Reading a minibinder's interface, swap by swap

The surface to be covered is a patch of strands, loops and a short helix on an MJ1316 RNA cyclic group end recognition domain-containing protein from Euryarchaeota. The binder is a helical protein of 86 residues. Every structure and binding outcome here comes from computer prediction, not from measurement.

Target sequence: MRKSRALILRMYHDPGYRFADVGICYINRGAPGDLSCIGGDRILRLDRYYIEIASEKGTTPIPYHRVIRICYRGEVVWERGNPGKSGSCSP

Starting binder: QSFEELLEELKGYPNIVRVLRRIEERKLRNGEDVDALVHFARKLRDASKIKSEKERKKAMKQALRNLIAFEPDFEPELRKLIKELN

Folding the sequences together gives this model.
């Protein structure tokens, strides 16, 4: 299981987290800096291989391997390949 | 459930079956496992069983869009399949 999926699932199931306060940043070609961030309130379902988020035409899948940063209440709690957690919780 | 069993249940959509086989062939050629492909084929098979034609087409198109996120090299073929469902 990818570390990103394991952490997102823990935050989803643990009553100590408010999932709406979770932030997910992922690689998105065409977006400014090729990066997009969404809040946990936009997440409809955690599928085995991807996160489903709401979109105008249905759902948009975000594969877990494209997630590079996970945030909680504006603070970075996990970042791919960066032990210093130097990234931002906004694009 | 095996990939071949899923493709048999999708035989009413021969163009979809053909593209799914092409994706499998590329994965086998590259030494990649097919577990994710089987998962997406299952989602597509489930969508194909919806009785309402309108809802069936909507669900099948969404399943194909989800597959594009995992198989970007097949986006042109997969978008053609989506158009054929309209």
């Amino acid at each position: 299981m990818r570390k990103s999926r394991a952490l997102i699932l823990r935050m989803y199931h643990d009553p100590g987290y408010r999932f709406a306060d979770v932030g997910i940043c992922y690689i998105n070609r065409g977006a400014p800096g090729d990066l997009s961030c969404i809040g946990g309130d936009r997440i409809l379902r955690l599928d085995r291989y991807y996160i489903e988020i709401a979109s105008e035409k249905g759902t948009t899948p975000i594969p877990y391997h494209r997630v590079i940063r996970i945030c909680y209440r504006g603070e970075v709690v996990w970042e791919r390949g960066n032990p210093g957690k130097s990234g931002s919780c906004s694009p | 459930q095996s990939f071949e069993e899923l493709l048999e249940e999708l035989k009413g959509y021969p163009n979809i079956v053909r593209v799914l086989r092409r994706i499998e062939e590329r994965k086998l050629r590259n030494g990649e496992d097919v577990d994710a492909l089987v998962h997406f084929a299952r989602k597509l098979r489930d969508a194909s069983k919806i009785k309402s034609e309108k809802e069936r087409k909507k669900a099948m198109k969404q399943a194909l869009r989800n597959l594009i996120a995992f198989e970007p090299d097949f986006e042109p073929e997969l978008r053609k399949l989506i158009k054929e469902l309209n």

Each step makes one or more swaps in the incumbent, the best binder so far. The first incumbent is the starting design, which the model cannot place on the target with confidence.

1. Would F40W/F70R be predicted to bind more weakly than the incumbent, or more strongly? Binder Phe40, in helix 3, and Phe70, in helix 4, have no reliable contacts yet. More weakly, most likely. With a larger ring at one position and a positive charge at the other, the binder still has no settled placement, so contacts cannot explain the result.

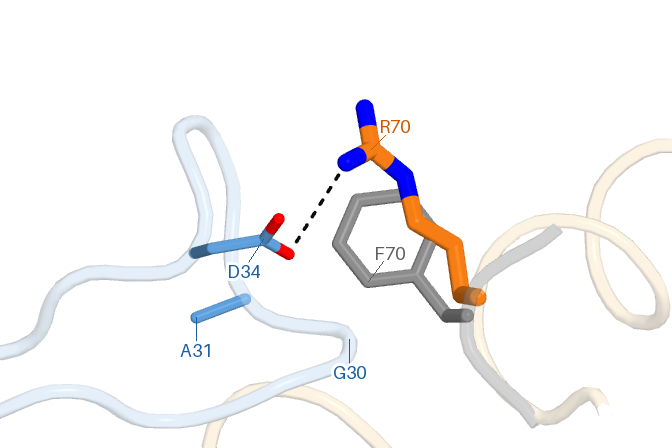
F70R near target Gly30, Ala31 and Asp34, with the old binder laid onto the new pose, the old side chain gray, the new one orange and target residues blue. Each close-up shows one of several predicted models, with close polar atoms joined by dashes; the text goes by what most predictions agree on, which may be fewer bonds.

2. Does H39L/K43N/Q62L strengthen predicted binding? Binder His39 and Lys43, in helix 3, and Gln62, in helix 4, likewise have no established partners. No, binding is expected to weaken. Two polar side chains turn greasy and a charge disappears, but no trustworthy pose emerges to show which matters.

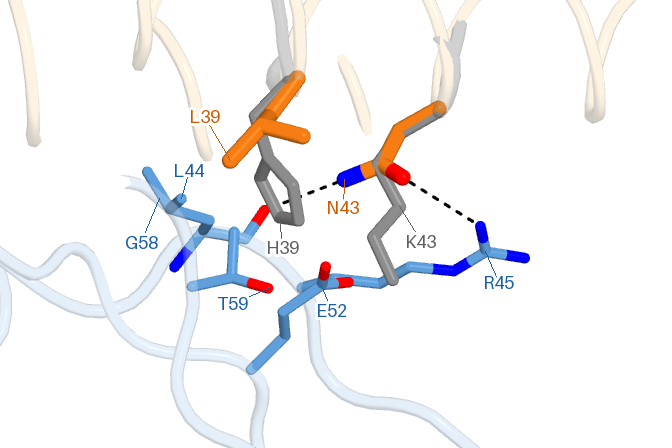
H39L/K43N with target Leu44, Arg45, Glu52 and Thr59, the old binder laid onto the new pose.

3. Would H39Q/F40H/A69R hurt the modelled grip? Binder His39, Phe40 and Ala69, the last in helix 4, have no dependable contacts to compare. Yes, it is predicted to hurt. The placement stays uncertain and the cause unknown, so the starting design remains the incumbent.

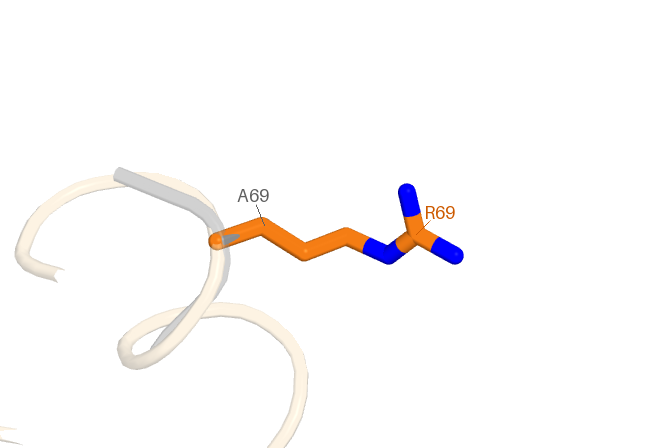
A69R with the old binder laid onto the new pose and no target residue close enough to draw.

4. Can you tell whether A36P/F40I affects binding? Binder Ala36 and Phe40 lie a turn apart in helix 3, neither with a known partner. It seems to: predicted binding improves greatly, and both swaps are carried forward. A confident pose appears, with Pro36 resting against target Tyr49 and Ile40 just grazing target Tyr50. Proline rings sit well on aromatic faces, and isoleucine may leave room that phenylalanine filled, but the swaps arrive together and neither can claim the credit.

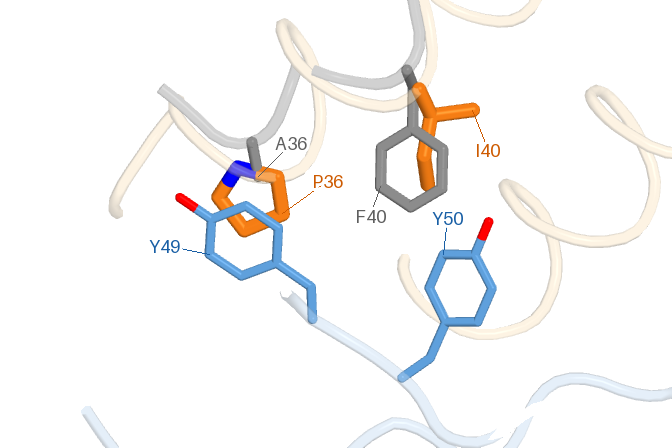
A36P/F40I beside target Tyr49 and Tyr50.

5. Would Q62Y/A69M be expected to bind more weakly or more strongly? Binder Gln62 lies against target Thr59 and hydrogen-bonds to it, backbone included. Binder Ala69 touches target Pro63, and a backbone hydrogen bond links it to target Arg66. Far more weakly, most likely. The pose is no longer dependable. Both replacements are bulkier and may crowd the interface, though this step cannot separate them.

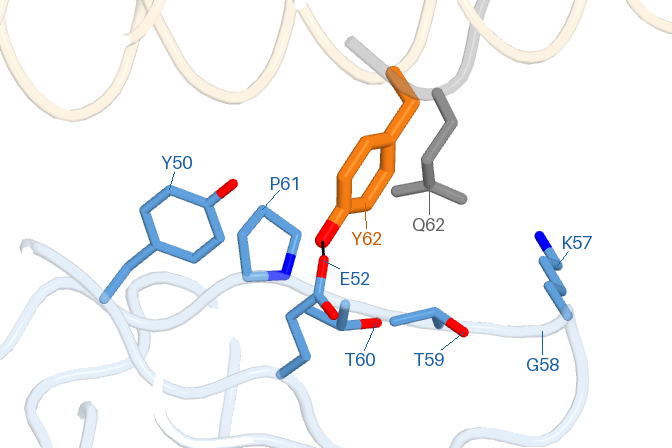
Q62Y with target Tyr50, Glu52, Thr59 and Pro61.

6. Does A69M alone strengthen the predicted hold? Binder Ala69 offers only a methyl group to target Pro63, alongside the backbone bond with target Arg66. No, the modelled binding gets much weaker, and the placement becomes uncertain. Helix 4 probably approaches the target so closely here that methionine is hard to fit without disturbing its neighbours.

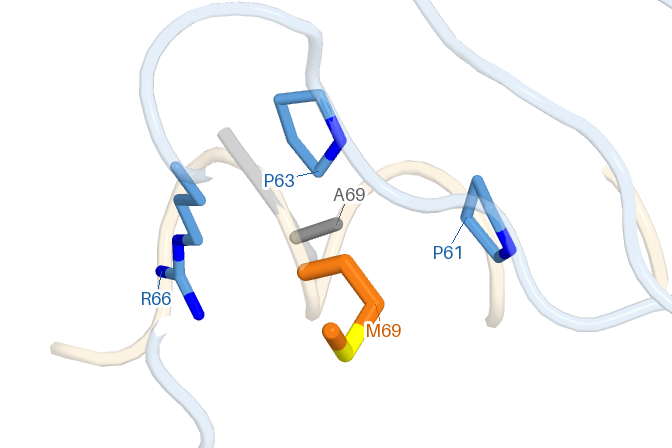
A69M near target Pro61, Pro63 and Arg66.

7. Would D35E/P36A/N66F hurt how the binder sticks in the model? Binder Asp35 brushes target Tyr49, and binder Pro36 leans on the same ring. Binder Asn66, in helix 4, hydrogen-bonds to target Tyr50 and lies against it and target Pro61. Yes, it is predicted to hurt badly. No clear pose survives. Removing the proline or forcing a large ring into position 66 could each be responsible.

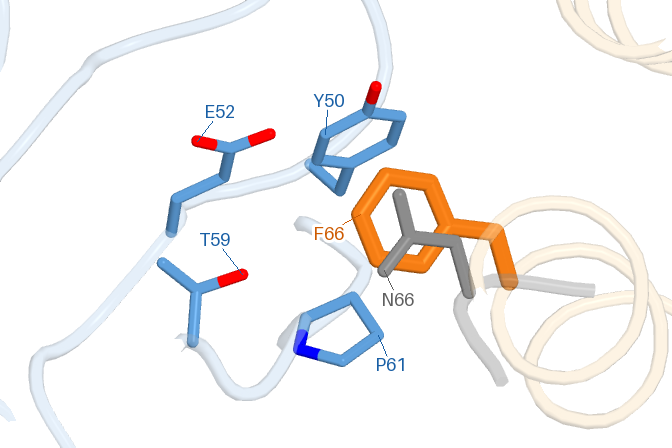
N66F with target Tyr50, Glu52, Thr59 and Pro61.

8. Does Q62Y by itself affect predicted binding? Binder Gln62 holds target Thr59 through close contact and hydrogen bonds. It seems to: computed binding weakens sharply, and the model loses confidence in the pose. In this incumbent the glutamine's bonds may be an anchor that cannot be spared. Either swap from step 5 is thus enough to unsettle this design.

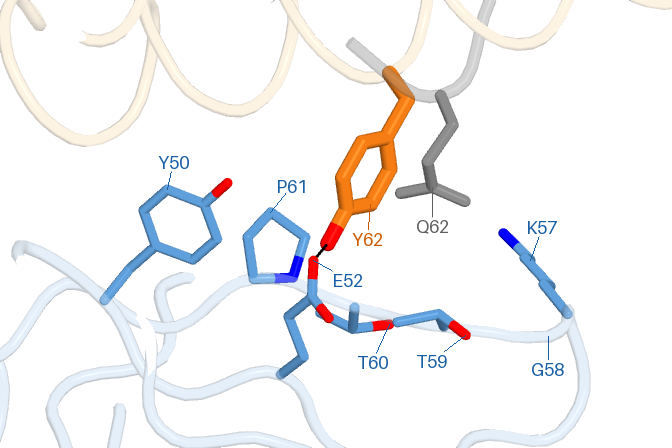
Q62Y among target Tyr50, Glu52, Thr59 and Pro61.

9. Would G12D/K58E/N66I be predicted to bind more weakly or more strongly? Binder Gly12, in a loop, and Lys58, in helix 4, make no lasting target contact, while Asn66 hydrogen-bonds to target Tyr50 and touches it and target Pro61. More strongly, most likely, and this becomes the incumbent. Ile66 gives up the hydrogen bond but keeps both rings as neighbours, and binder Lys43 now settles against target Tyr50. A hydrophobic side chain plausibly suits this spot. Binder Asp12 and Glu58 stay off the target, yet their charges may contribute too.

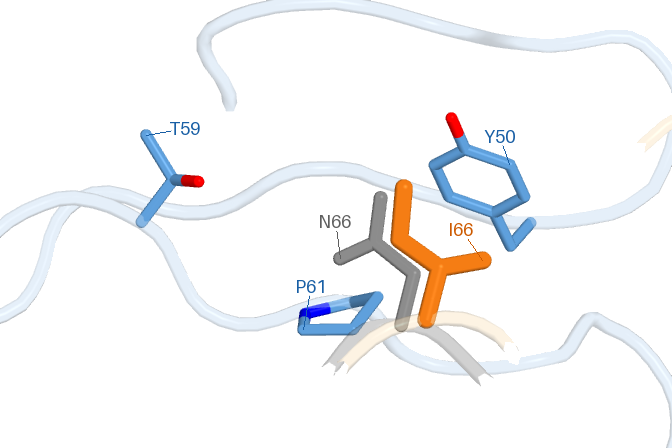
N66I beside target Tyr50, Thr59 and Pro61.

10. Does H39F/F70Y strengthen binding in the model? Binder His39 hydrogen-bonds to target Asp47 and lies against it and target Tyr49. Binder Phe70 nestles among target Tyr49, Tyr50, Pro63 and His65. No, predicted binding gets much weaker, with no reliable placement left. Phenylalanine cannot supply the histidine's hydrogen bond, and tyrosine's hydroxyl may find no room at position 70. Either could explain the loss.

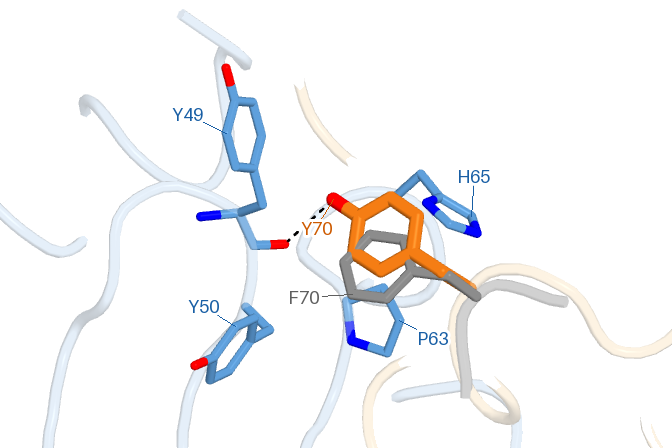
F70Y among target Tyr49, Tyr50, Pro63 and His65.

11. Would Q62Y hurt predicted binding in the present incumbent? Binder Gln62 now has just its hydrogen bonding to target Thr59. No, it should help, actually, and the swap is kept. Tyr62 hydrogen-bonds to target Glu52 and spreads its ring across target Glu52, Thr59 and Pro61. This same swap does poorly in step 8, so the difference traces to G12D/K58E/N66I. Perhaps Ile66, a helical turn away, steadies the binder enough for the tyrosine to reach its partners. A swap's value depends on its surroundings.

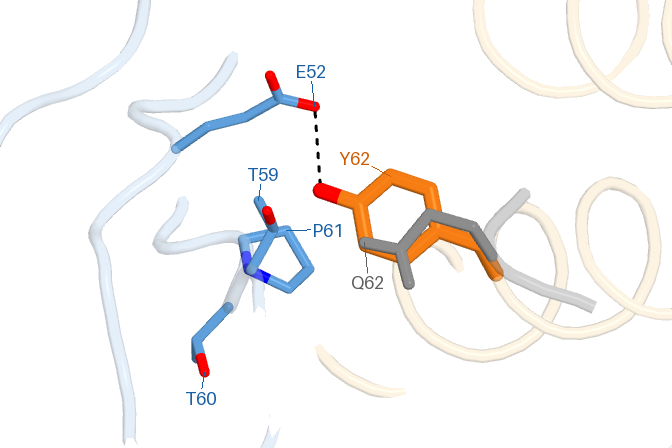
Q62Y with target Glu52, Thr59, Thr60 and Pro61.

12. Can you tell whether R42N/A63V/A69M affects binding? Binder Arg42, in helix 3, and Ala63, in helix 4, have no steady partners on the target, while Ala69 touches target Pro63. It seems to: predicted binding weakens. Met69 reaches target Pro61 as well as Pro63, but binder Lys43 and Phe70 both lose touch with target Tyr50. Binder Asn42 and Val63 make no steady contact. The longer methionine may prop the binder away from that tyrosine, although the other swaps could share the blame.

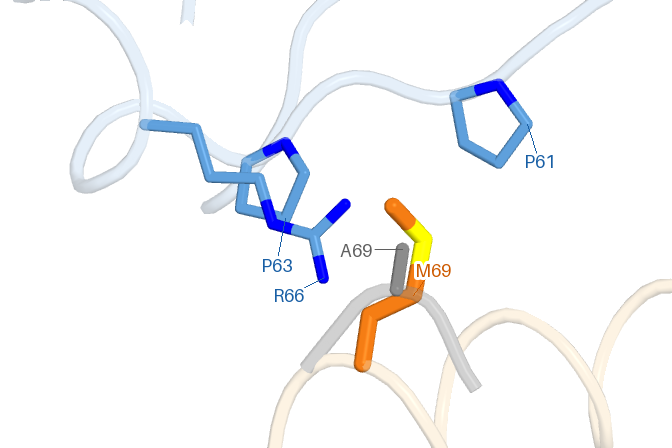
A69M beside target Pro61, Pro63 and Arg66.

13. Would D46K/R65N be expected to bind more weakly or more strongly? Binder Asp46, in helix 3, has no regular target contact, and binder Arg65, in helix 4, hydrogen-bonds to the backbone of target Thr59. Much more weakly, most likely. Neither new residue keeps a steady contact. Asparagine is probably too short to span the gap that arginine bridges, though the charge reversal at position 46 could also count.

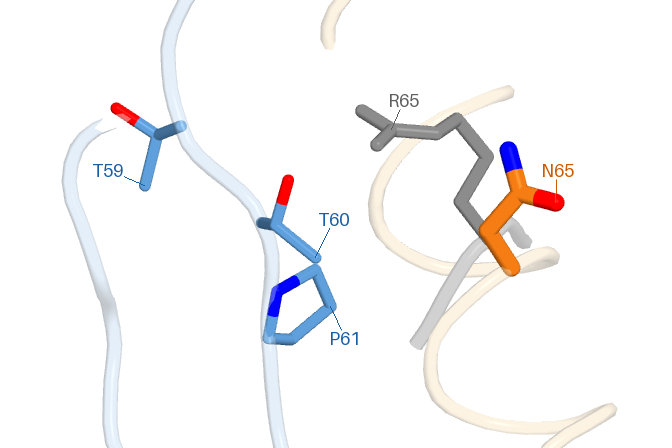
R65N near target Thr59, Thr60 and Pro61.

14. Does D46K alone strengthen predicted binding? Binder Asp46 has no lasting partner on the target. No, the computed binding stays roughly where it was, and the incumbent stands. Lys46 finds no partner either. That points to R65N as the likely cause of the drop in step 13.

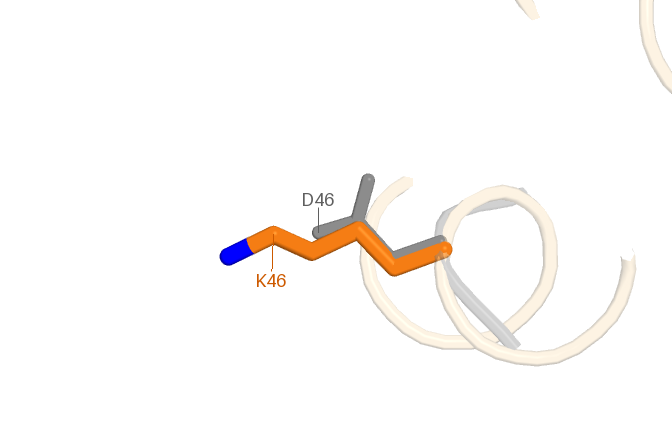
D46K, with no target residue near enough to be drawn.

15. Would P36A/R65Y/F70W hurt the modelled hold? Binder Pro36 rests on target Tyr49, binder Arg65 bonds to the backbone of target Thr59, and binder Phe70 sits among target Tyr49, Tyr50, Pro63 and His65. Yes, it is predicted to hurt severely, and the pose becomes doubtful. Tryptophan may overfill the phenylalanine's place, but with the proline and arginine also gone, no single cause can be named.

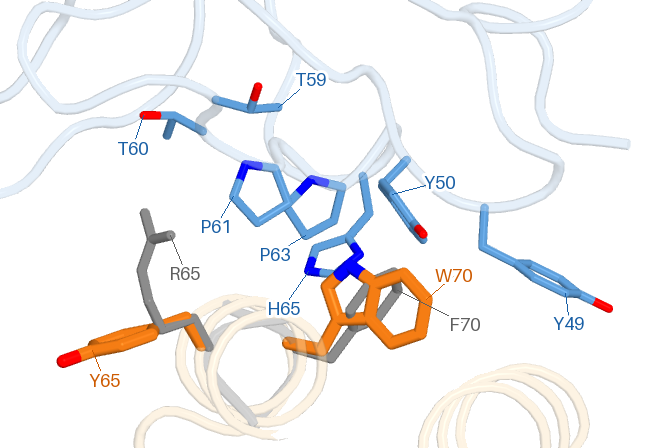
F70W/R65Y with target Tyr49, Tyr50, Thr59, Pro63 and His65, the variant laid onto the earlier design's pose.

16. Does P36L/A69S/F70I affect predicted binding? Binder Pro36 meets target Tyr49, binder Ala69 meets target Pro63, and binder Phe70 touches both, plus target Tyr50 and His65. It seems to: modelled binding weakens greatly, and no firm placement is found. Leucine and isoleucine are greasy but have no rings, and serine is small but polar. Shape may matter as much as hydrophobicity here, though the effects are tangled.

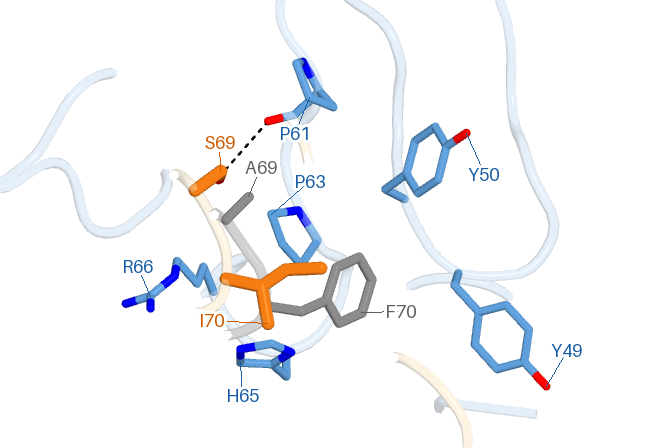
F70I/A69S with target Tyr49, Tyr50, Pro63, His65 and Arg66.

17. Would Y62R/I66V/F70I be predicted to bind more weakly or more strongly? Binder Tyr62 bonds to target Glu52 and covers target Thr59 and Pro61. Binder Ile66 touches target Tyr50 and Pro61, and binder Phe70 fills its cluster of target rings. Far more weakly, most likely. Arg62 only skims target Thr59 and forms no salt bridge with target Glu52. Val66 keeps the isoleucine's partners, but Ile70 retains just target Pro63. Binder Ala69 gains a contact with target Pro61, yet losing the two aromatic side chains probably outweighs it.

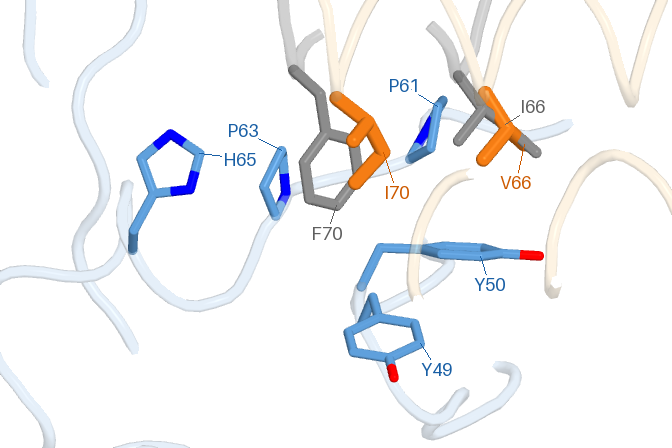
F70I/I66V with target Tyr49, Tyr50, Pro61, Pro63 and His65.

18. Does E58D/Y62D/A69M strengthen the predicted grip? Binder Glu58 has no steady contact, Tyr62 engages target Glu52, Thr59 and Pro61, and Ala69 touches target Pro63. No, binding is expected to get far weaker. The pose shifts, with Asp58 and Asp62 off the target and Met69 against target Ile62, Pro63 and Arg66. Binder Asp33 now bonds to target Tyr49, while binder His39 loses that ring and its bond to target Asp47, moving onto target Tyr50. Binder Lys43 leaves the like charge of target Arg45, evidently too small a relief. A short acid is probably a poor neighbour for target Glu52, and methionine may add to the displacement.

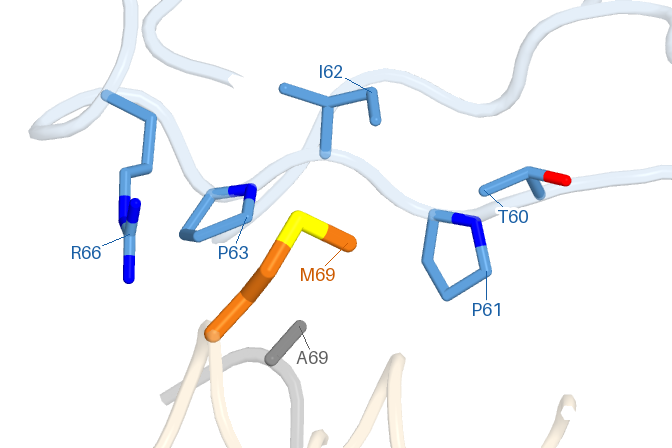
A69M with target Pro61, Ile62, Pro63 and Arg66.

19. Would P36L/Y62I/F70E hurt binding in the model? Binder Pro36 leans on target Tyr49, binder Tyr62 bonds to target Glu52 while covering target Thr59 and Pro61, and binder Phe70 lies among target Tyr49, Tyr50, Pro63 and His65. Yes, it is predicted to hurt a great deal, leaving no credible pose. Isoleucine cannot make the tyrosine's hydrogen bond, and glutamate brings a charge to a largely nonpolar spot. Any of the swaps could contribute.

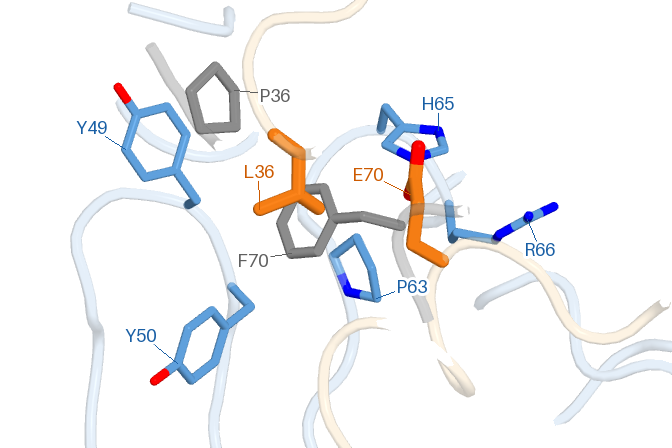
F70E/P36L with target Tyr49, Tyr50, Pro63, His65 and Arg66.

The best design overall is the incumbent from step 11, carrying G12D/A36P/F40I/K58E/Q62Y/N66I. Its interface is modelled with confidence, and its predicted binding is far better than the starting design's.

Final binder: QSFEELLEELKDYPNIVRVLRRIEERKLRNGEDVDPLVHIARKLRDASKIKSEKERKEAMKYALRILIAFEPDFEPELRKLIKELN

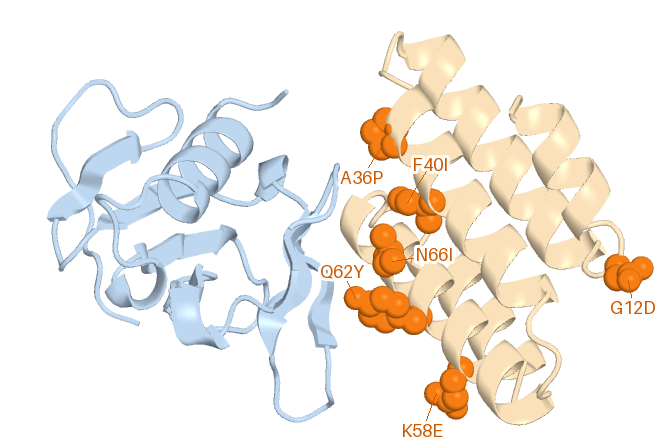
The final complex, with the target pale blue, the binder pale orange and side chains that differ from the start shown as orange spheres.

What does this target want? The predictions favor a binder that covers the rings of target Tyr49, Tyr50, Pro61 and Pro63 with closely fitting side chains and adds hydrogen bonds around them. On binder helix 3, that means proline at 36 against target Tyr49, introduced together with isoleucine at 40. It also means histidine at 39 and lysine at 43, which meet target Asp47 through a hydrogen bond and a salt bridge, although the lysine also lies near the like charge of target Arg45.

On binder helix 4, the predictions favor a long hydrogen-bond donor, arginine, at 65 to reach the backbone of target Thr59, and a branched hydrophobic residue at 66 against target Tyr50 and Pro61. They favor little alanine at 69 beside target Pro63, and phenylalanine at 70 among target Tyr49, Tyr50, Pro63 and His65. Tyrosine at 62, bonding to target Glu52, is favored only once G12D/K58E/N66I is in place.

The clearest things to avoid are methionine at binder position 69 and a shortened side chain at 65. Every variant that replaces binder Pro36, His39, Tyr62 or Phe70 also fares worse in the predictions, but always with other swaps present, so those preferences are less certain.